Our target was an addiction module toxin of the HicA family, the toxic half of a bacterial toxin–antitoxin pair. Its sequence was: MSRLSIVDARTLEKMLLSIGFQKTRQKGSHAFYRHPDGRTTTIPHHPGRDLSRPLIREILKEADLQPDQFHQLLQSL

The site lay mostly on helices, with loops and strands alongside. We started from this nanobody: QVQLQESGGGTVQPGGSLKLSCSAAPETFSSLAVVGWFRQAPGQEREFVAGINLIVDSTYYADSVKGRFTISRDNAMNAVYLQMNSVKAEDTAVYYCAARTKVGVPTSPEEYDYWGQGTQVTVSS

In silico complex, binder last:
Amino acid sequence: MSRLSIVDARTLEKMLLSIGFQKTRQKGSHAFYRHPDGRTTTIPHHPGRDLSRPLIREILKEADLQPDQFHQLLQSL
Amino acid sequence: QVQLQESGGGTVQPGGSLKLSCSAAPETFSSLAVVGWFRQAPGQEREFVAGINLIVDSTYYADSVKGRFTISRDNAMNAVYLQMNSVKAEDTAVYYCAARTKVGVPTSPEEYDYWGQGTQVTVSS
Repeated sequence: MSRLSIVDARTLEKMLLSIGFQKTRQKGSHAFYRHPDGRTTTIPHHPGRDLSRPLIREILKEADLQPDQFHQLLQSL
Repeated sequence: QVQLQESGGGTVQPGGSLKLSCSAAPETFSSLAVVGWFRQAPGQEREFVAGINLIVDSTYYADSVKGRFTISRDNAMNAVYLQMNSVKAEDTAVYYCAARTKVGVPTSPEEYDYWGQGTQVTVSS
């Protein structure tokens, strides 16, 4: 059974930047990202903690990334 | 070793169109994450023209070509294309296909691991 890989905020941020999202602002621990095509998402940055799978799933949905694209991008970071 | 091959260069009148192709062996293409087109006019540095992320099909363009050039790919042919429309004299250059295994579409040539030999595009009236 395939499950989403667990990653930390820095890894997911690197992935979003690599596909064209831009960091627009920071509010507390939360960083906001926008793609020129209008997609947006938010990643909480807590040093030393991985993101939960439900949160990763929500961010991927907002970024319009399928699970297999997520894993392919992760392997190519 | 990855070998990229450009084709489709030639002479075209201002306002005309030309389509460039970049291809590689199928097993080579499966290892690439990004393909980009660069160009170099005499006496100039190589400059970014367009790029495509092969995982998500996102495309990126230099401001000087937006609205005139389109980058696309064909998975069945293991090829990436640069459709050049409404060409101008300043588009005259040697066009290079470049590729990398890491995601992200940087505009710096140093970030690309593999390069073709180049194809000449000449825009003349």

Numbering ran sequentially along each chain, without an antibody scheme. In the binder's CDR2, Ile55 lay against target Gln69, Gln72 and Leu73, Val56 against Ile19 and Gln69, and Tyr60 hydrogen-bonded to the backbone of Ile19 and Gly20. From CDR3, Val103 nestled among target Ser18, Leu73, Ser76 and Leu77. Every structure and verdict here came from computation, and none from measurement.

## Mutant 1: p.Asn53His

We began in CDR2 with p.Asn53His, and the predicted effect was negative against the starting design, our initial baseline. Asparagine had only grazed target Ser18, Ile19 and Leu73. With histidine, the binder could not be placed reliably, so contacts offered no explanation.

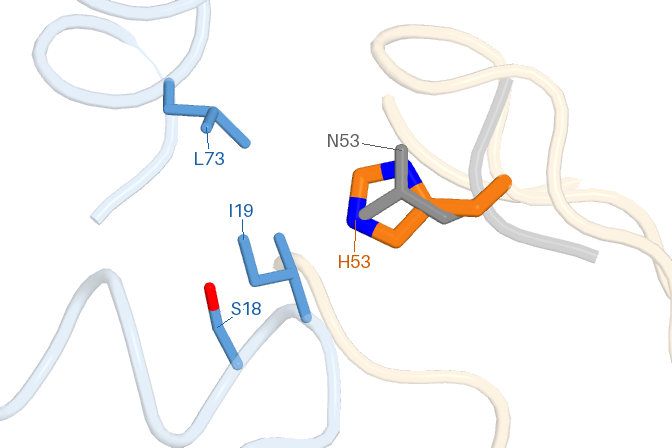
The p.Asn53His mutation beside target Ser18, Ile19 and Leu73, with the old side chain gray, the new one orange and target residues blue. Each close-up shows one of several predicted models, with close polar atoms joined by dashes; a bond that most other predictions lack is treated as absent in the text.

## Mutant 2: p.Ala33Tyr

In CDR1, p.Ala33Tyr was predicted to impair binding severely. Alanine had sat just within reach of target Ser76, and the mutant gave no trustworthy complex. Perhaps there was too little room for an aromatic ring.

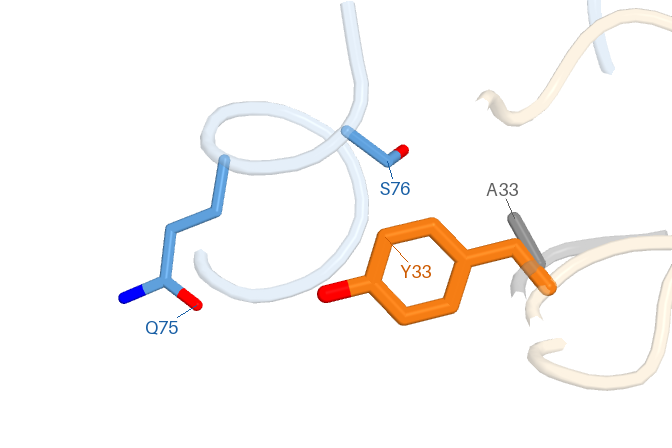
The p.Ala33Tyr mutation with target Gln75 and Ser76.

## Mutant 3: p.Gly104Val

The CDR3 mutation p.Gly104Val left predicted affinity essentially unchanged. Valine rested on target Ser18, which glycine had merely brushed, but the added contact brought no evident benefit, and the baseline kept glycine.

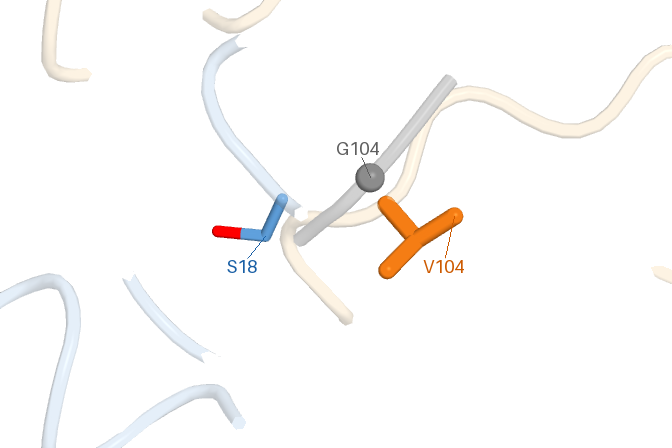
The p.Gly104Val mutation beside target Ser18.

## Mutant 4: p.Ser58Gln

With p.Ser58Gln in CDR2, predicted affinity increased, giving us a new baseline. Serine had hardly reached target Ile19; glutamine lay against it and hydrogen-bonded to His35 on a target strand. Its longer reach apparently outweighed the loss of binder Tyr60's bond to the Ile19 backbone.

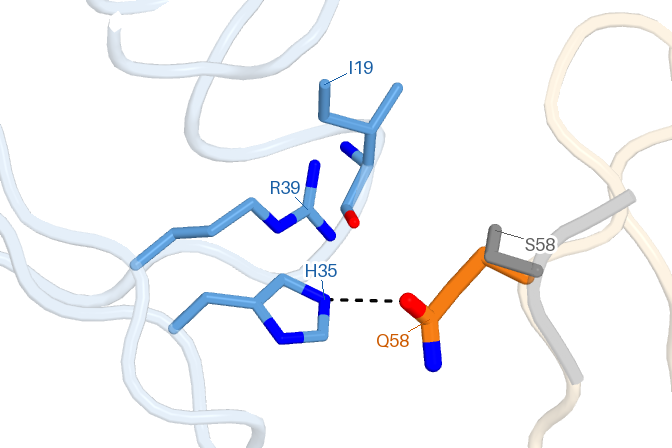
The p.Ser58Gln mutation with target Ile19, His35 and Arg39.

## Mutant 5: p.Asn53Leu

Next came p.Asn53Leu, which decreased predicted affinity. Leucine replaced asparagine's glancing contacts with firmer packing on target Ile19. That hydrophobic pairing looked reasonable, and the contacts did not account for the decline.

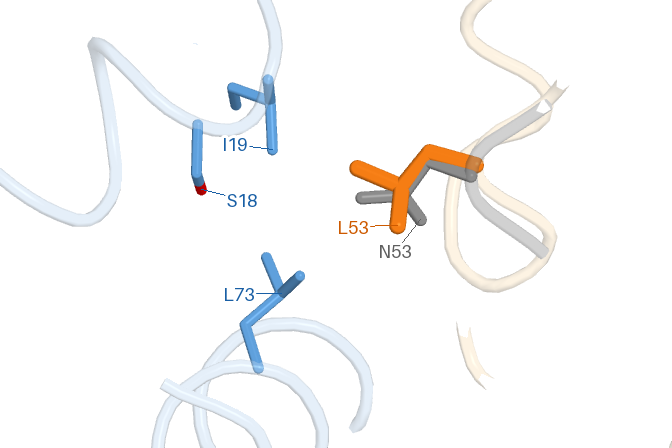
The p.Asn53Leu mutation near target Ser18, Ile19 and Leu73.

## Mutant 6: p.Gln58Pro

The predicted effect of p.Gln58Pro was strongly negative. Glutamine had engaged target Ile19 and His35, whereas proline yielded no dependable binding arrangement. Its ring could not supply the hydrogen bond and may also have distorted the CDR2 backbone.

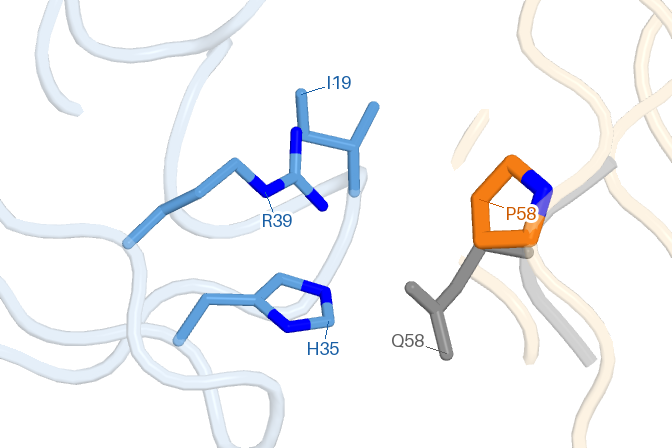
The p.Gln58Pro mutation with target Ile19, His35 and Arg39.

## Mutant 7: p.Ile55Ser

Predicted affinity decreased sharply with p.Ile55Ser in CDR2. Isoleucine had covered target Gln69, Gln72 and Leu73, and without it the binder's placement became uncertain. Serine was probably too small and polar for that helical face.

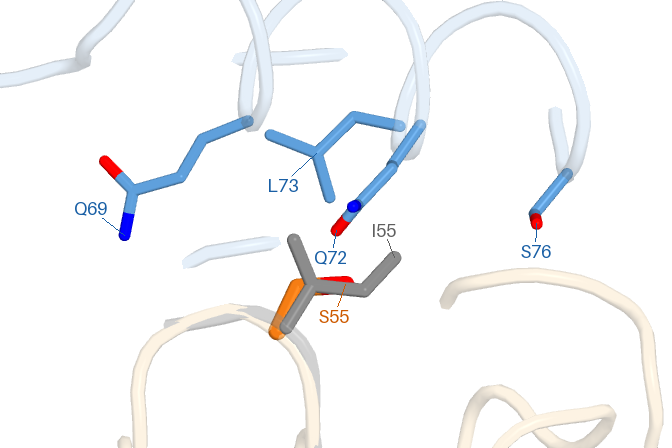
The p.Ile55Ser mutant laid onto the baseline's pose, with target Gln69, Gln72, Leu73 and Ser76.

## Mutant 8: p.Thr101Ser

In CDR3, p.Thr101Ser had a neutral predicted effect and was not kept. Both side chains only skimmed target Ser76, suggesting that threonine's extra methyl group contributed little.

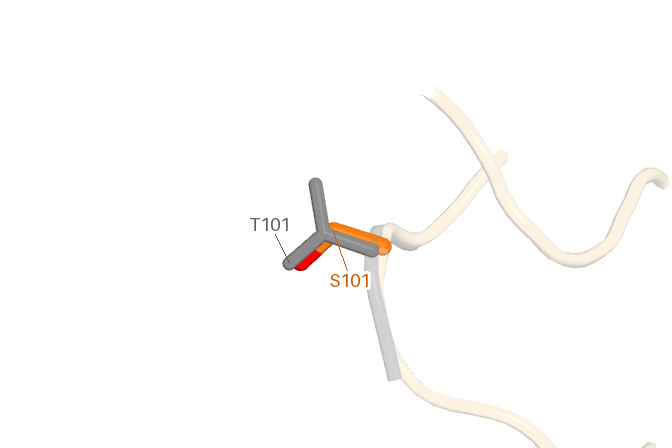
The p.Thr101Ser mutation, with no target residue near enough to be drawn.

## Mutant 9: p.Gln58Lys

Back in CDR2, p.Gln58Lys was predicted to impair binding. The packing on target Ile19 and bond to His35 dwindled to faint contacts, and binder Tyr60 lost its bond to the target Gly20 backbone. Lysine's positive charge may have been unwelcome near target Arg39.

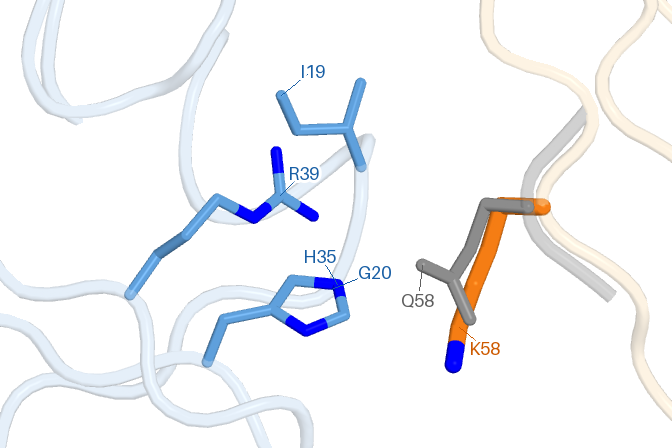
The p.Gln58Lys mutation with target Ile19, Gly20, His35 and Arg39.

## Mutant 10: p.Ala33His

For p.Ala33His, the predicted effect was negative. Histidine turned alanine's light touch on target Ser76 into packing and a hydrogen bond, but binder Val103 lost its packing on target Ser18. Together with the tyrosine result, this suggested that bulk here disturbed the surrounding fit.

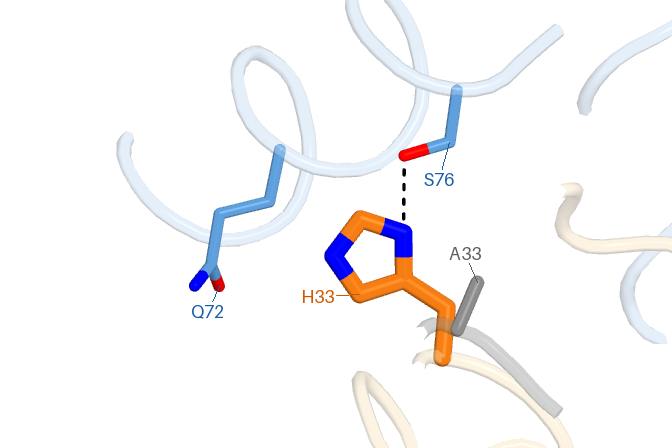
The p.Ala33His mutation beside target Gln72 and Ser76.

## Mutant 11: p.Ile55Val

The mutation p.Ile55Val decreased predicted affinity. Valine preserved both the backbone hydrogen bond to target Gln69 and the packing on Gln69, Gln72 and Leu73. Being a carbon smaller, it perhaps covered the same partners less fully, a milder version of serine's shortcoming.

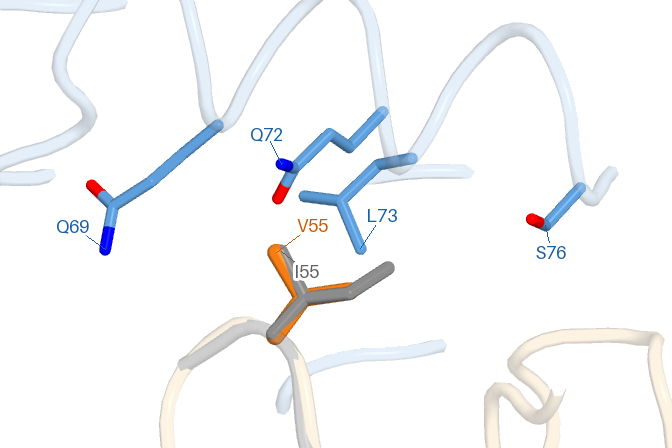
The p.Ile55Val mutation with target Gln69, Gln72, Leu73 and Ser76.

## Mutant 12: p.Val103His

In CDR3, p.Val103His was predicted to impair binding greatly. Histidine retained valine's packing on target Ser18, Leu73, Ser76 and Leu77 and its main-chain bond with Ser76. It even added hydrogen bonds to Ser18, Ser76 and the backbone of Leu73 and Ser76. The contacts alone did not explain the loss; burying a large polar ring may have cost more than those bonds repaid.

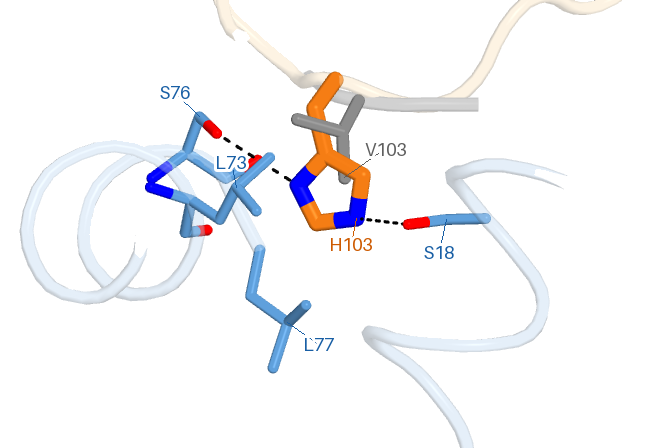
The p.Val103His mutation among target Ser18, Leu73, Ser76 and Leu77.

## Mutant 13: p.Asn53Thr

With p.Asn53Thr, the predicted effect was negative. Of asparagine's faint contacts with target Ser18, Ile19 and Leu73, only Ser18 remained. A branched side chain may have suited this part of CDR2 less well, though such marginal contacts were weak evidence.

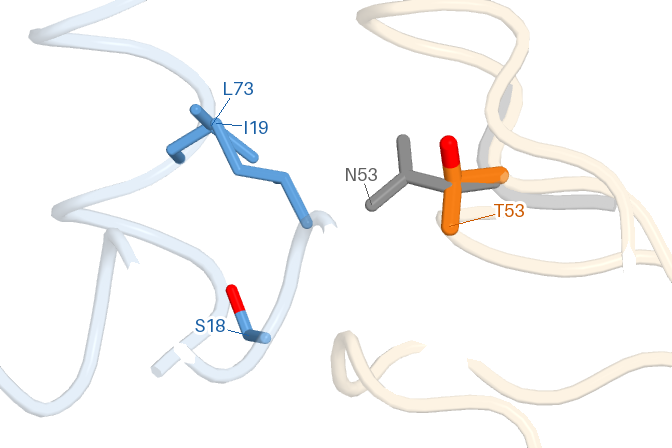
The p.Asn53Thr mutation near target Ser18, Ile19 and Leu73.

## Mutant 14: p.Val105Gln

The CDR3 mutation p.Val105Gln was predicted to improve binding and joined the baseline. Valine had made no lasting contact, while glutamine hydrogen-bonded to the backbone of target Leu17. The flexible amide seemed to make up for binder Tyr60 losing its bond to the target Gly20 backbone.

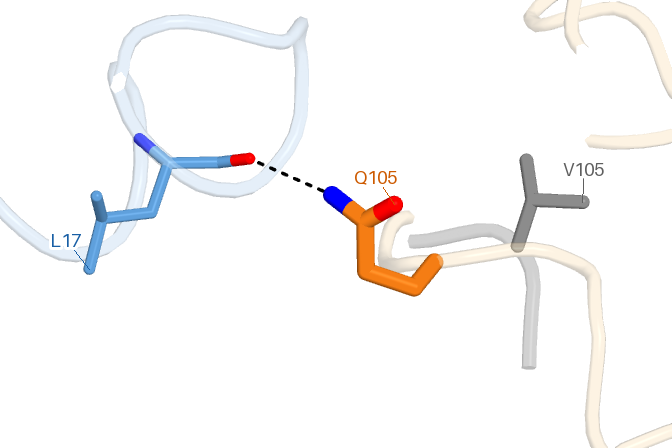
The p.Val105Gln mutation beside target Leu17.

## Mutant 15: p.Val56Gln

With p.Val56Gln in CDR2, predicted affinity decreased steeply. Glutamine kept valine's packing on target Ile19, reached Leu65, and hydrogen-bonded to Arg39 and the Asp64 backbone. Elsewhere, binder Asn53 gained a bond to the target Ser18 backbone, and binder Gln58 gained packing on target Ile19 and Gly20, but binder Gln105 lost its bond to target Leu17. The gains made the result hard to explain; possibly a longer, polar residue shifted the binder unfavorably.

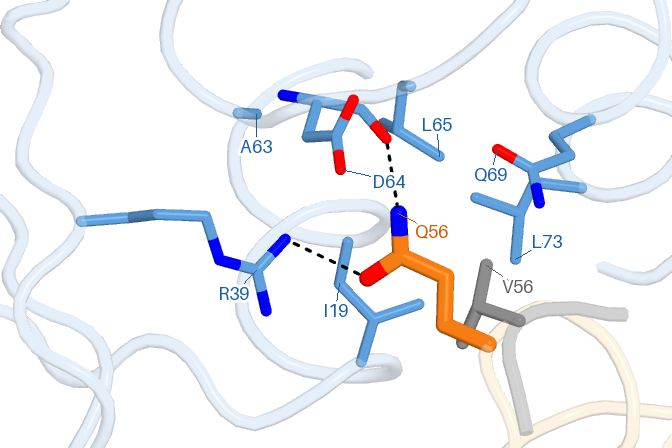
The p.Val56Gln mutation with target residues including Ile19, Arg39, Asp64 and Leu65.

## Mutant 16: p.Val103Thr

The predicted effect of p.Val103Thr was positive, and this mutant became the baseline. Threonine held valine's packing on target Ser18, Ser76 and Leu77 and the main-chain bond with Ser76. It added a hydrogen bond to Ser18 and packing on Leu73, which the preceding baseline lacked. Unlike histidine, it offered a polar group within roughly valine's shape, which probably preserved the fit.

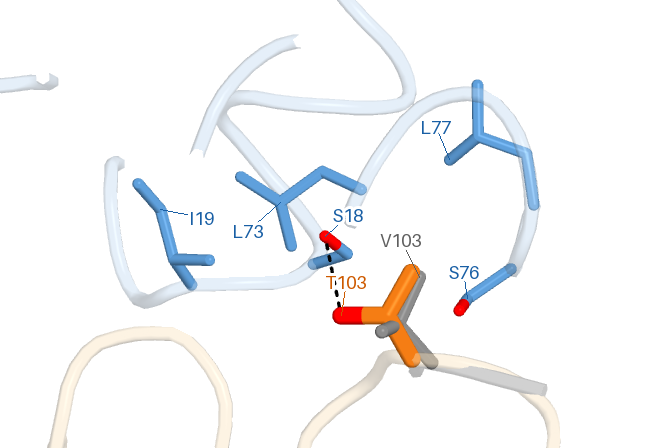
The p.Val103Thr mutation among target Ser18, Ile19, Leu73, Ser76 and Leu77.

## Mutant 17: p.Asn53His

On the current baseline, p.Asn53His increased predicted affinity and was retained. Histidine settled against target Ile19, which asparagine had only grazed, and binder Gln58 gained a hydrogen bond to that residue's backbone. The same mutation had been unfavorable at the start, so the intervening changes presumably made histidine suitable, though none could be singled out.

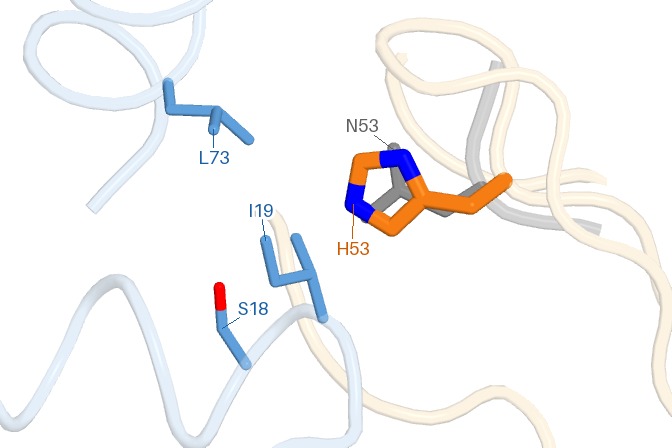
The p.Asn53His mutation with target Ser18, Ile19 and Leu73.

## The resulting design

That last mutant was the best overall, combining p.Asn53His, p.Ser58Gln, p.Val103Thr and p.Val105Gln. Its predicted binding was far better than the starting design's, with a confidently modelled interface. Its sequence was: QVQLQESGGGTVQPGGSLKLSCSAAPETFSSLAVVGWFRQAPGQEREFVAGIHLIVDQTYYADSVKGRFTISRDNAMNAVYLQMNSVKAEDTAVYYCAARTKTGQPTSPEEYDYWGQGTQVTVSS

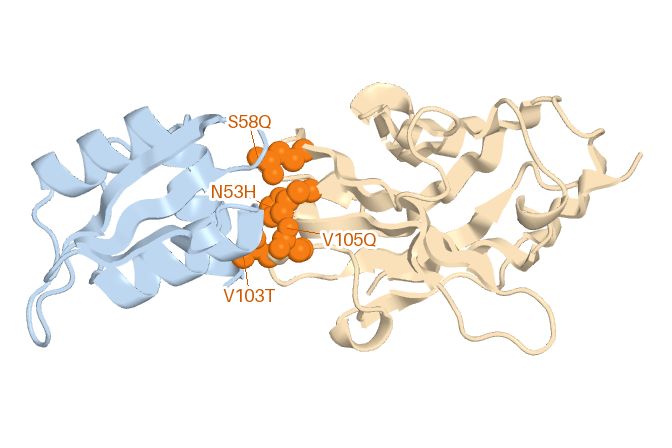
The whole final complex, with the target pale blue, the binder pale orange and side chains that differ from the start as orange spheres.

So what did this target want from a binder? The predictions favored an interface carried by CDR2 and by position 103 in CDR3. Hydrophobic side chains suited positions 55 and 56, with isoleucine against target Gln69, Gln72 and Leu73, and valine against Ile19. Position 58 favored a long, neutral amide, which ultimately hydrogen-bonded to target His35, Arg39 and, like binder Tyr60, the Ile19 backbone. Position 103 favored a small branched residue, preferably threonine with its bond to target Ser18. Histidine at 53 helped only in the later background, and glutamine at 105 helped when introduced, although its bond to target Leu17 was not evident in the final interface.

The predictions argued against bulk at 33 or 103, leucine or threonine at 53, a smaller residue at 55, glutamine at 56, and proline or lysine at 58. Added hydrogen bonds seemed to pay only when the side chain also fitted its space.